User: The target is thioredoxin from Bacteroidota, possibly just one domain of it.

Target sequence: MKKLMILAMMATVSLSACSQTKQDNPETANQTASVANTTVVSENTSKPVEMNTQMFIDNIVDYKNSKEWDYKGDKPAVIDFYATWCGPCKRLSPILEELASEYNGQINFYKIDVDKEQELAAVFGIQSIPMVLLIPKEGKPYVVQGLRPKAELKQAIDSTLIK

Starting minibinder: DVFDEVRRILRERGERFALWLFERNYRLYRRDPAAYGPVLERMAEAFEYMRRAYEEAKRRLRRR

Folding the sequences together gives this model.
Amino acid sequence: MKKLMILAMMATVSLSACSQTKQDNPETANQTASVANTTVVSENTSKPVEMNTQMFIDNIVDYKNSKEWDYKGDKPAVIDFYATWCGPCKRLSPILEELASEYNGQINFYKIDVDKEQELAAVFGIQSIPMVLLIPKEGKPYVVQGLRPKAELKQAIDSTLIK
Amino acid sequence: DVFDEVRRILRERGERFALWLFERNYRLYRRDPAAYGPVLERMAEAFEYMRRAYEEAKRRLRRR
Repeated sequence: MKKLMILAMMATVSLSACSQTKQDNPETANQTASVANTTVVSENTSKPVEMNTQMFIDNIVDYKNSKEWDYKGDKPAVIDFYATWCGPCKRLSPILEELASEYNGQINFYKIDVDKEQELAAVFGIQSIPMVLLIPKEGKPYVVQGLRPKAELKQAIDSTLIK
Repeated sequence: DVFDEVRRILRERGERFALWLFERNYRLYRRDPAAYGPVLERMAEAFEYMRRAYEEAKRRLRRR
């Protein structure tokens, strides 16, 4: 009797990863085992998160008070500096959305609108966009300038952020 | 030139983050001052450690 109740509580499994599949896709959810999880992850639009200057200070580096690049995050990050009028940026955006989905849970993806965040763009000396920062857990970031093919970006991410 | 001096001051003061950011565009500035001089000025205005170095650089060059 008591043993069965313990097992049933474990079956409620609110414990774990199950919740991740649930929140992913309400529509196909509860097909149940839509542990066709791959689909769910893709559909949940793991997109780069829009970041403003205060979020950058809080989550990446407080450039106003730090003499060193002292990355605050617990995961590597990718930051896309863009503008809404930038054609190459628009072509890069879907590539980074795909990569964000593929690295979900391993790498945090962000994007920064240089027209909205002009001080931050000036700090980084941004002259042309897109510009992508690849931020490892330790060490200085790497800069990828301009639009690049997905395979090239993935190779750069794997070699700088995953290894 | 003033940006050469900014680079020296950042190095002297151990401003390694500011120096790393500055040097990215400083290399481009050396090849195209008209295009990248304004970029370096905007960086100095926006980044306090660079701004301090830039003001000191101007003082040093006036004395020399």

Reply: None of these binders has been made or tested, so all structures and binding effects here are predictions.

User: The first candidate swaps R to D at position 16, R to M at position 42 and F to Y at position 47. Binder R16 makes a salt bridge with target E68 and a backbone hydrogen bond with K67, R42 hydrogen-bonds to target Q127, and F47 packs against target Y63 and V123. What happens?

Reply: Predicted binding is weaker, so the starting design remains the baseline. No reliable binding pose emerges, and with three simultaneous swaps, none can be singled out.

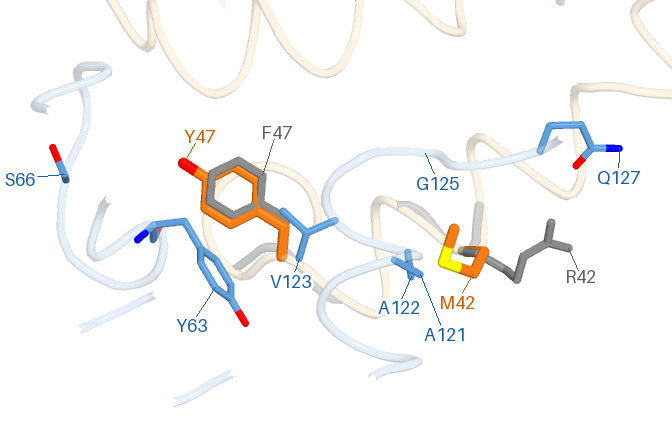
F to Y at position 47 and R to M at position 42, overlaid on the baseline pose near target Y63, V123 and Q127, with old side chains gray, new ones orange and target residues blue. Only one of the repeated predictions is pictured each time, with dashes for its possible hydrogen bonds; the discussion ignores those that don't recur across predictions.

User: What about E to W at position 15? This binder loop residue lies against target K67 and forms a salt bridge with it.

Reply: The swap is predicted to be strongly deleterious, leaving the binder's placement uncertain. A bulky, uncharged indole may be a poor substitute for a flexible acid beside the lysine.

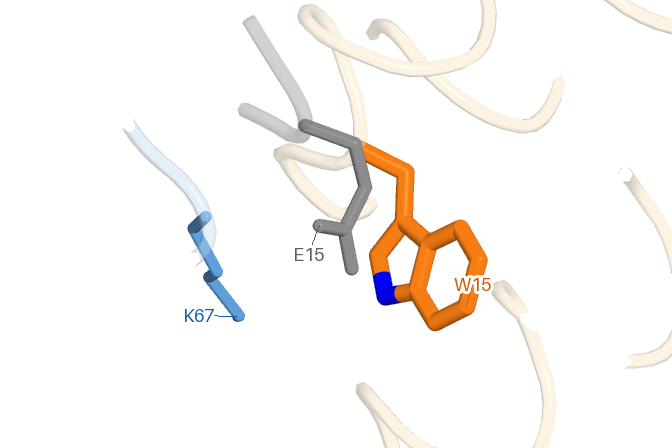
E to W at position 15, overlaid on the baseline pose beside target K67.

User: Suppose we combine E to D at position 15, R to M at position 16 and M to I at position 50. Binder E15 and R16 pair with target K67 and E68, while M50 has no consistent target contact.

Reply: Predicted binding is much weaker, with no dependable pose. Shortening one charged side chain and neutralizing its neighbor could disturb both salt bridges, but the individual effects are unresolved.

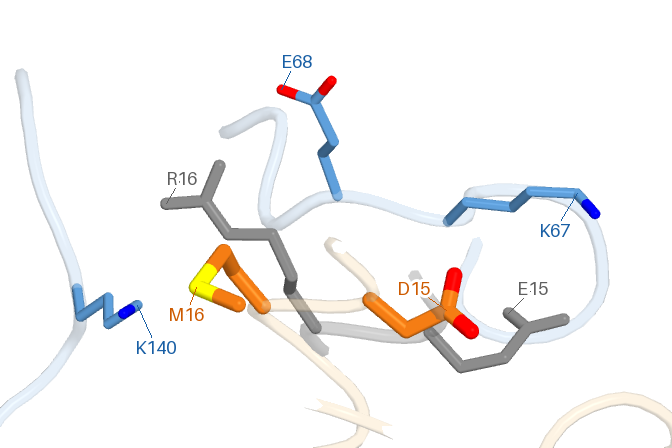
R to M at position 16 and E to D at position 15, with target K67, E68 and K140.

User: How about G to D at position 14, A to K at position 46 and F to N at position 47? Binder G14 grazes target K67, A46 rests on A122, and F47 on Y63 and V123.

Reply: Together they are predicted to be highly deleterious, and the complex is poorly defined. Polar side chains may suit the largely nonpolar patch around target A122 and V123 badly, though losing the glycine could also matter.

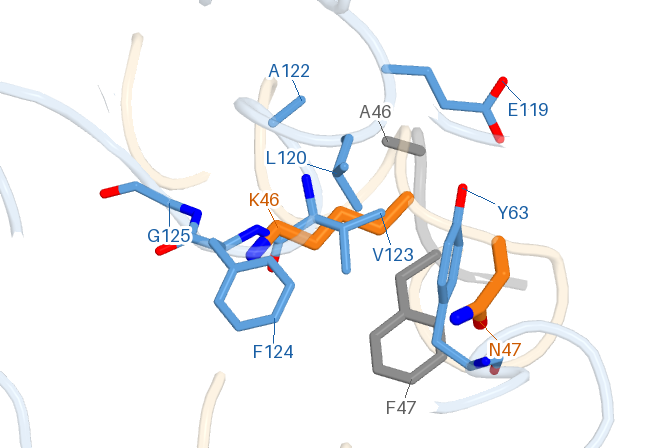
A to K at position 46 and F to N at position 47, overlaid on the baseline pose near target Y63, A122 and V123.

User: And G to P at position 14, the binder loop residue that only brushes target K67?

Reply: Predicted binding is far weaker, and no convincing pose remains. So faint a contact explains little. The loop may need backbone angles that glycine allows and proline forbids.

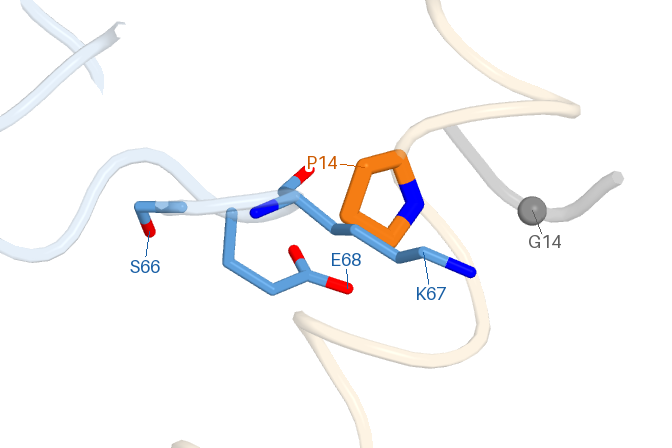
G to P at position 14, overlaid on the baseline pose near target S66, K67 and E68.

User: What does R to I at position 24 do? Binder R24, in the second helix, packs against V143 on a target strand.

Reply: It is predicted to be neutral, and the baseline stays. I24 only just reaches target V143, which suggests that neither close packing nor a positive charge is critical here.

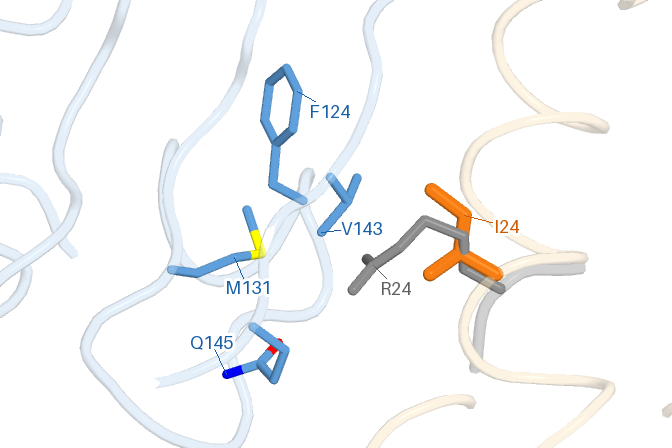
R to I at position 24, with target F124, M131 and V143.

User: Take F to M at position 17, A to E at position 35 and R to K at position 42. Binder F17 packs against target V61, Y63, E68 and W69, with a backbone hydrogen bond to K67. A35 skims target Q127, and R42 hydrogen-bonds to it.

Reply: This candidate is predicted to be deleterious, with no trustworthy pose. Flexible methionine might fill its site less well, or the changes near target Q127 might be responsible.

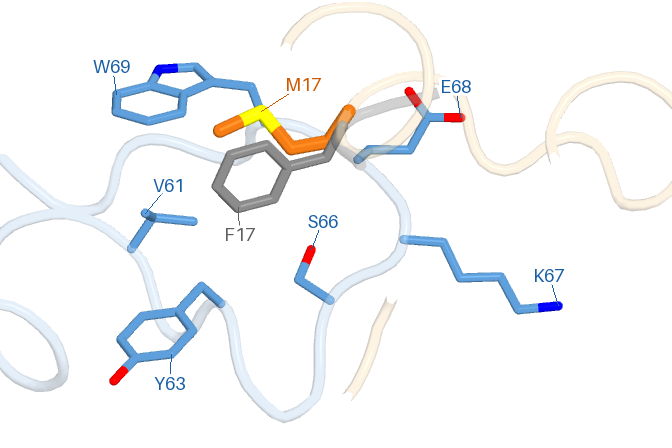
F to M at position 17, overlaid on the baseline pose among target V61, Y63, E68 and W69.

User: Consider R to G at position 16, F to Y at position 47 and M to L at position 50. Binder R16 engages target K67 and E68, F47 lies on Y63 and V123, and M50 has no regular partner.

Reply: Predicted binding is stronger, and all three swaps enter the baseline. Binder Y47 keeps the ring's packing and adds a hydrogen bond to the backbone of target S66. G16 only grazes target E68 and K140, and L50 makes no lasting contact. Elsewhere, binder W20 gains target V143 and Y49 gains S66, while F17 loses V61.

The tyrosine hydroxyl plausibly helps, as might removing a positive charge near target K140, but neither is isolated. The R16 salt bridge is evidently dispensable in this combination.

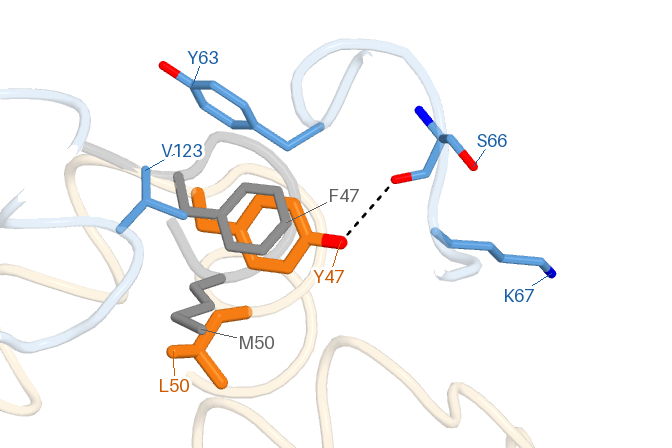
F to Y at position 47 and M to L at position 50, with target Y63, S66, K67 and V123.

User: What about L to A at position 21? Binder L21 sits against V123 and F124 on a target helix.

Reply: Much weaker binding is predicted, without a well-defined pose. Alanine's methyl group probably cannot cover the hydrophobic surface that leucine buries.

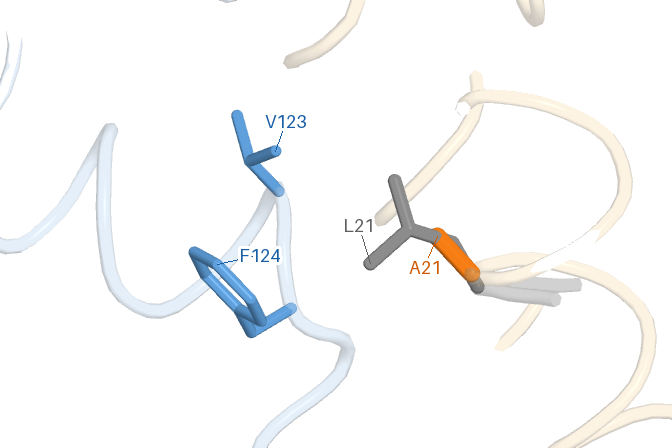
L to A at position 21, with target V123 and F124.

User: And the opposite swap, A to L at position 18? Binder A18, in the second helix, has marginal contact with target K67.

Reply: That is predicted to be strongly deleterious, and the docking becomes unreliable. The contacts offer no clear explanation, though leucine may crowd the target loop or the binder's own helices.

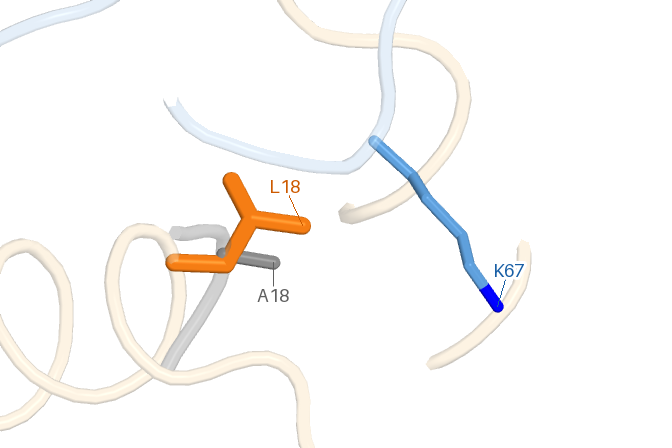
A to L at position 18, beside target K67.

User: How does F to D at position 17 fare? In this baseline, binder F17 packs against target E68 and W69.

Reply: Predicted binding is far weaker, with no credible pose. Aspartate likely gives up nonpolar packing on target W69 while bringing a negative charge close to E68.

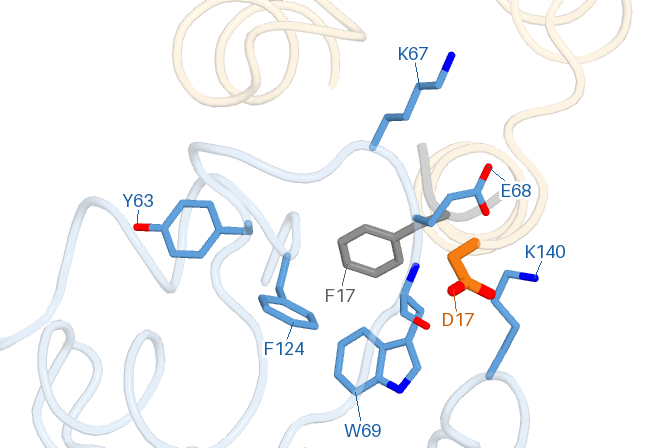
F to D at position 17, overlaid on the baseline pose near target Y63, E68 and W69.

User: What of E to I at position 15? Binder E15 now lies against target K67 without a salt bridge.

Reply: The prediction is again strongly deleterious, and the pose is uncertain. A lost salt bridge cannot be the whole story. Since tryptophan also does poorly, this loop position may favor a flexible polar side chain over a hydrophobic one.

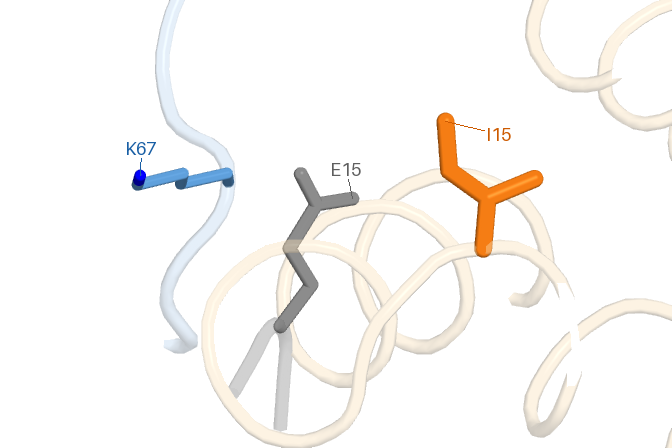
E to I at position 15, overlaid on the baseline pose beside target K67.

User: Next is F to I at position 17, replacing the binder ring that rests on target E68 and W69.

Reply: This swap is predicted to be beneficial and joins the baseline. I17 packs against target Y63, S66, K67, E68 and W69, and its backbone hydrogen-bonds to that of K67. Binder R13 and G16 also gain hydrogen bonds to K67 involving the backbone, and W20 gains packing on W69, while Y49 loses its packing on S66 and K67. A compact, branched hydrophobe seems to let the binder's main chain settle closer to this target loop.

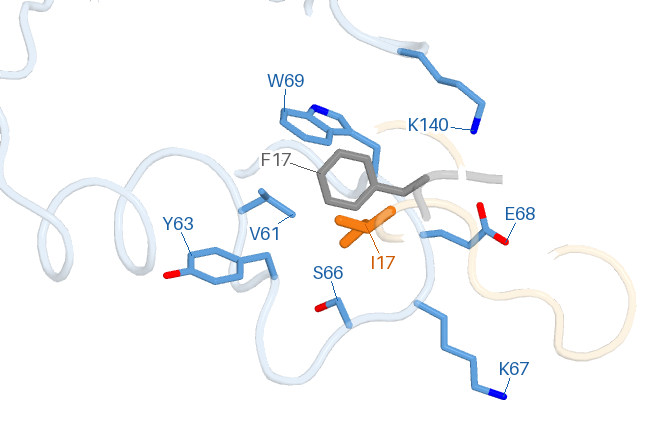
F to I at position 17, surrounded by target Y63, S66, K67, E68 and W69.

User: Now combine I to Y at position 17, A to L at position 46 and Y to F at position 49. Binder I17 nestles in that loop, A46 touches target A122 and V123, and Y49 hydrogen-bonds to the backbone of target K64.

Reply: Predicted binding is much weaker, and no pose is convincing. The candidate enlarges two closely packed side chains and removes a hydroxyl, any of which could contribute.

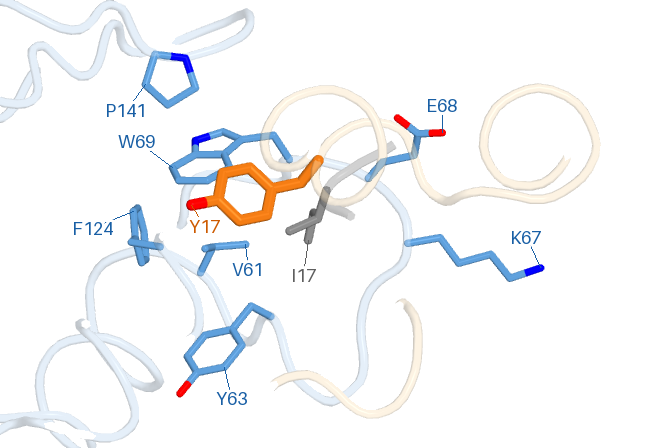
I to Y at position 17, overlaid on the baseline pose near target Y63, K67 and W69.

User: What about R to S at position 42? Binder R42, in the third helix, now hardly reaches target Q127.

Reply: It is predicted to be highly deleterious, leaving the binding mode unresolved. That slight contact does not account for it. Arginine may support the binder's own helix, which serine favors less.

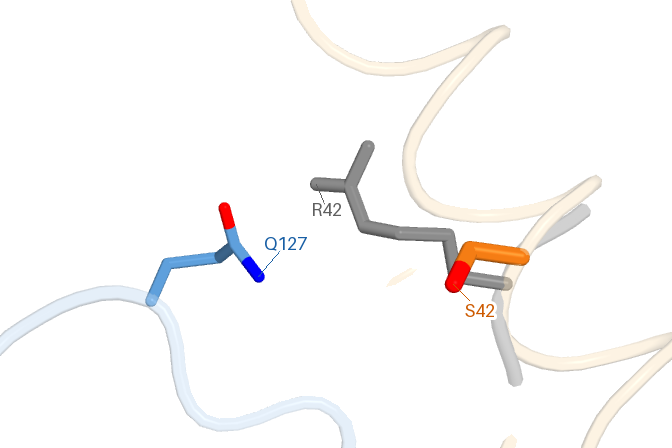
R to S at position 42, overlaid on the baseline pose near target Q127.

User: And A to D at position 46, where the binder's methyl group meets target A122 and V123?

Reply: Far weaker binding is predicted, with no reliable placement. Burying a carboxylate against two nonpolar residues is probably costly. The candidates carrying lysine or leucine here are also consistent with a snug site, though they contain other swaps.

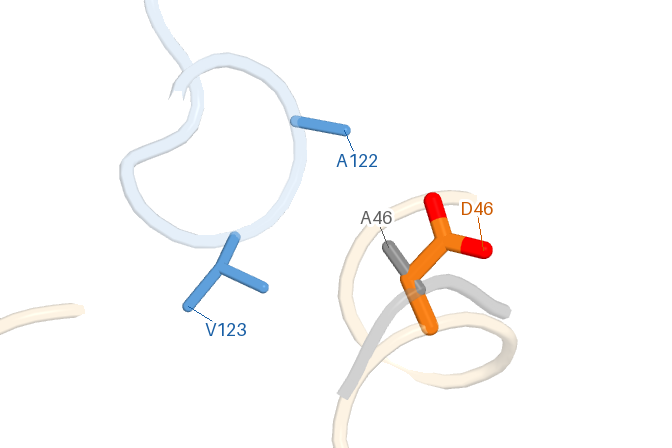
A to D at position 46, with target A122 and V123.

User: What does G to D at position 16 do? Binder G16 makes a backbone hydrogen bond with target K67.

Reply: Predicted binding is stronger, so D16 goes into the baseline. It keeps that bond and adds a salt bridge with target K140, the likely source of the gain. Binder Y49 meanwhile trades its hydrogen bond to target K64 for packing on K67. D16 also appears in the first candidate, where predicted binding is weaker, so its value seems to depend on the surrounding sequence.

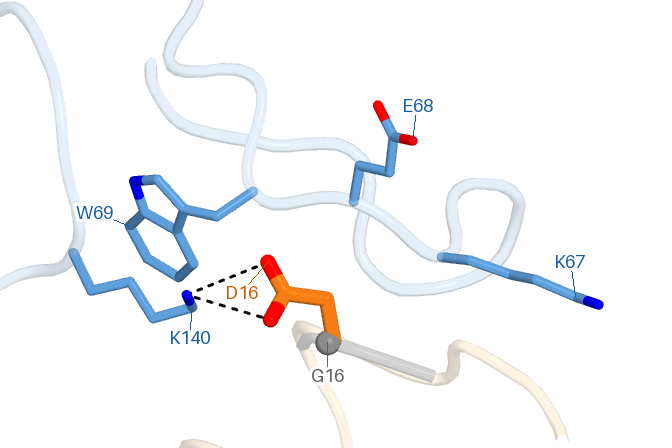
G to D at position 16, with target K67, E68 and K140.

User: How does R to I at position 24 fare on this baseline? Binder R24 still packs against target V143.

Reply: The predicted effect is neutral, and R24 stays. I24 packs against target V143, while binder W20 loses that contact. Binder I17 gains target V61, M43 gains F124, and N25 adds a hydrogen bond to the F124 backbone. These rearrangements apparently balance out.

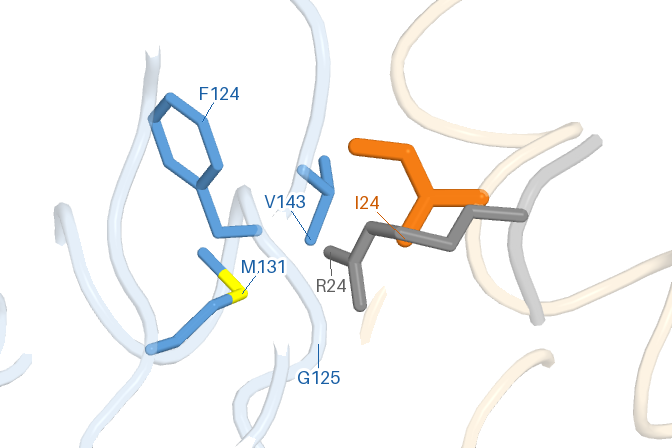
R to I at position 24, near target F124, G125 and V143.

User: Which design is best overall, and what does this target want?

Reply: The best carries D16, I17, Y47 and L50. Its predicted binding is much stronger than the starting design's, and its interface is modelled with confidence.

Final sequence: DVFDEVRRILRERGEDIALWLFERNYRLYRRDPAAYGPVLERMAEAYEYLRRAYEEAKRRLRRR

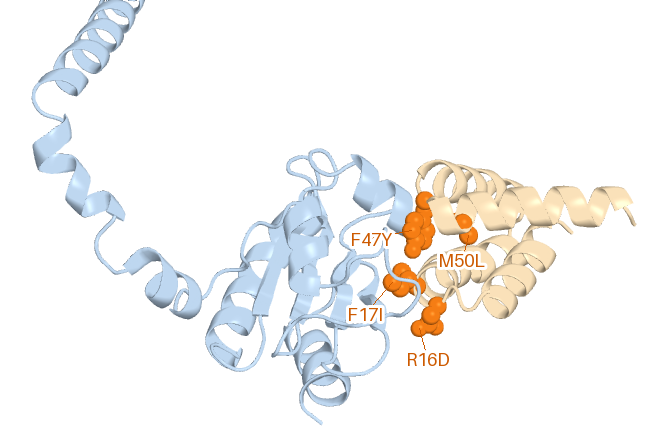
The whole final complex, with the target pale blue, the binder pale orange and side chains that differ from the start as orange spheres.

The predictions favor a close fit to the target loop from Y63 to W69. That means a compact hydrophobe at binder position 17, with residues 13, 16 and 17 hydrogen-bonding to target K67 through the backbone. Alongside I17, an acid at position 16 can pair with target K140.

They also favor covering the neighboring hydrophobic surface. Binder W20, never varied, spans target W69, F124, L133, K140, P141 and V143, while L21 covers F124 and small A46 fits against A122 and V123. Y47 packs on target Y63 and V123 and hydrogen-bonds to the Y63 backbone, although its benefit is never isolated. Binder position 24 accepts arginine or isoleucine.

The swaps to avoid, by these predictions, are acids at binder positions 17 and 46, alanine at 21, leucine at 18, bulky hydrophobes at 15, proline at 14 and serine at 42. Several of these positions hardly touch the target, so a faint contact does not mean a residue is free to change.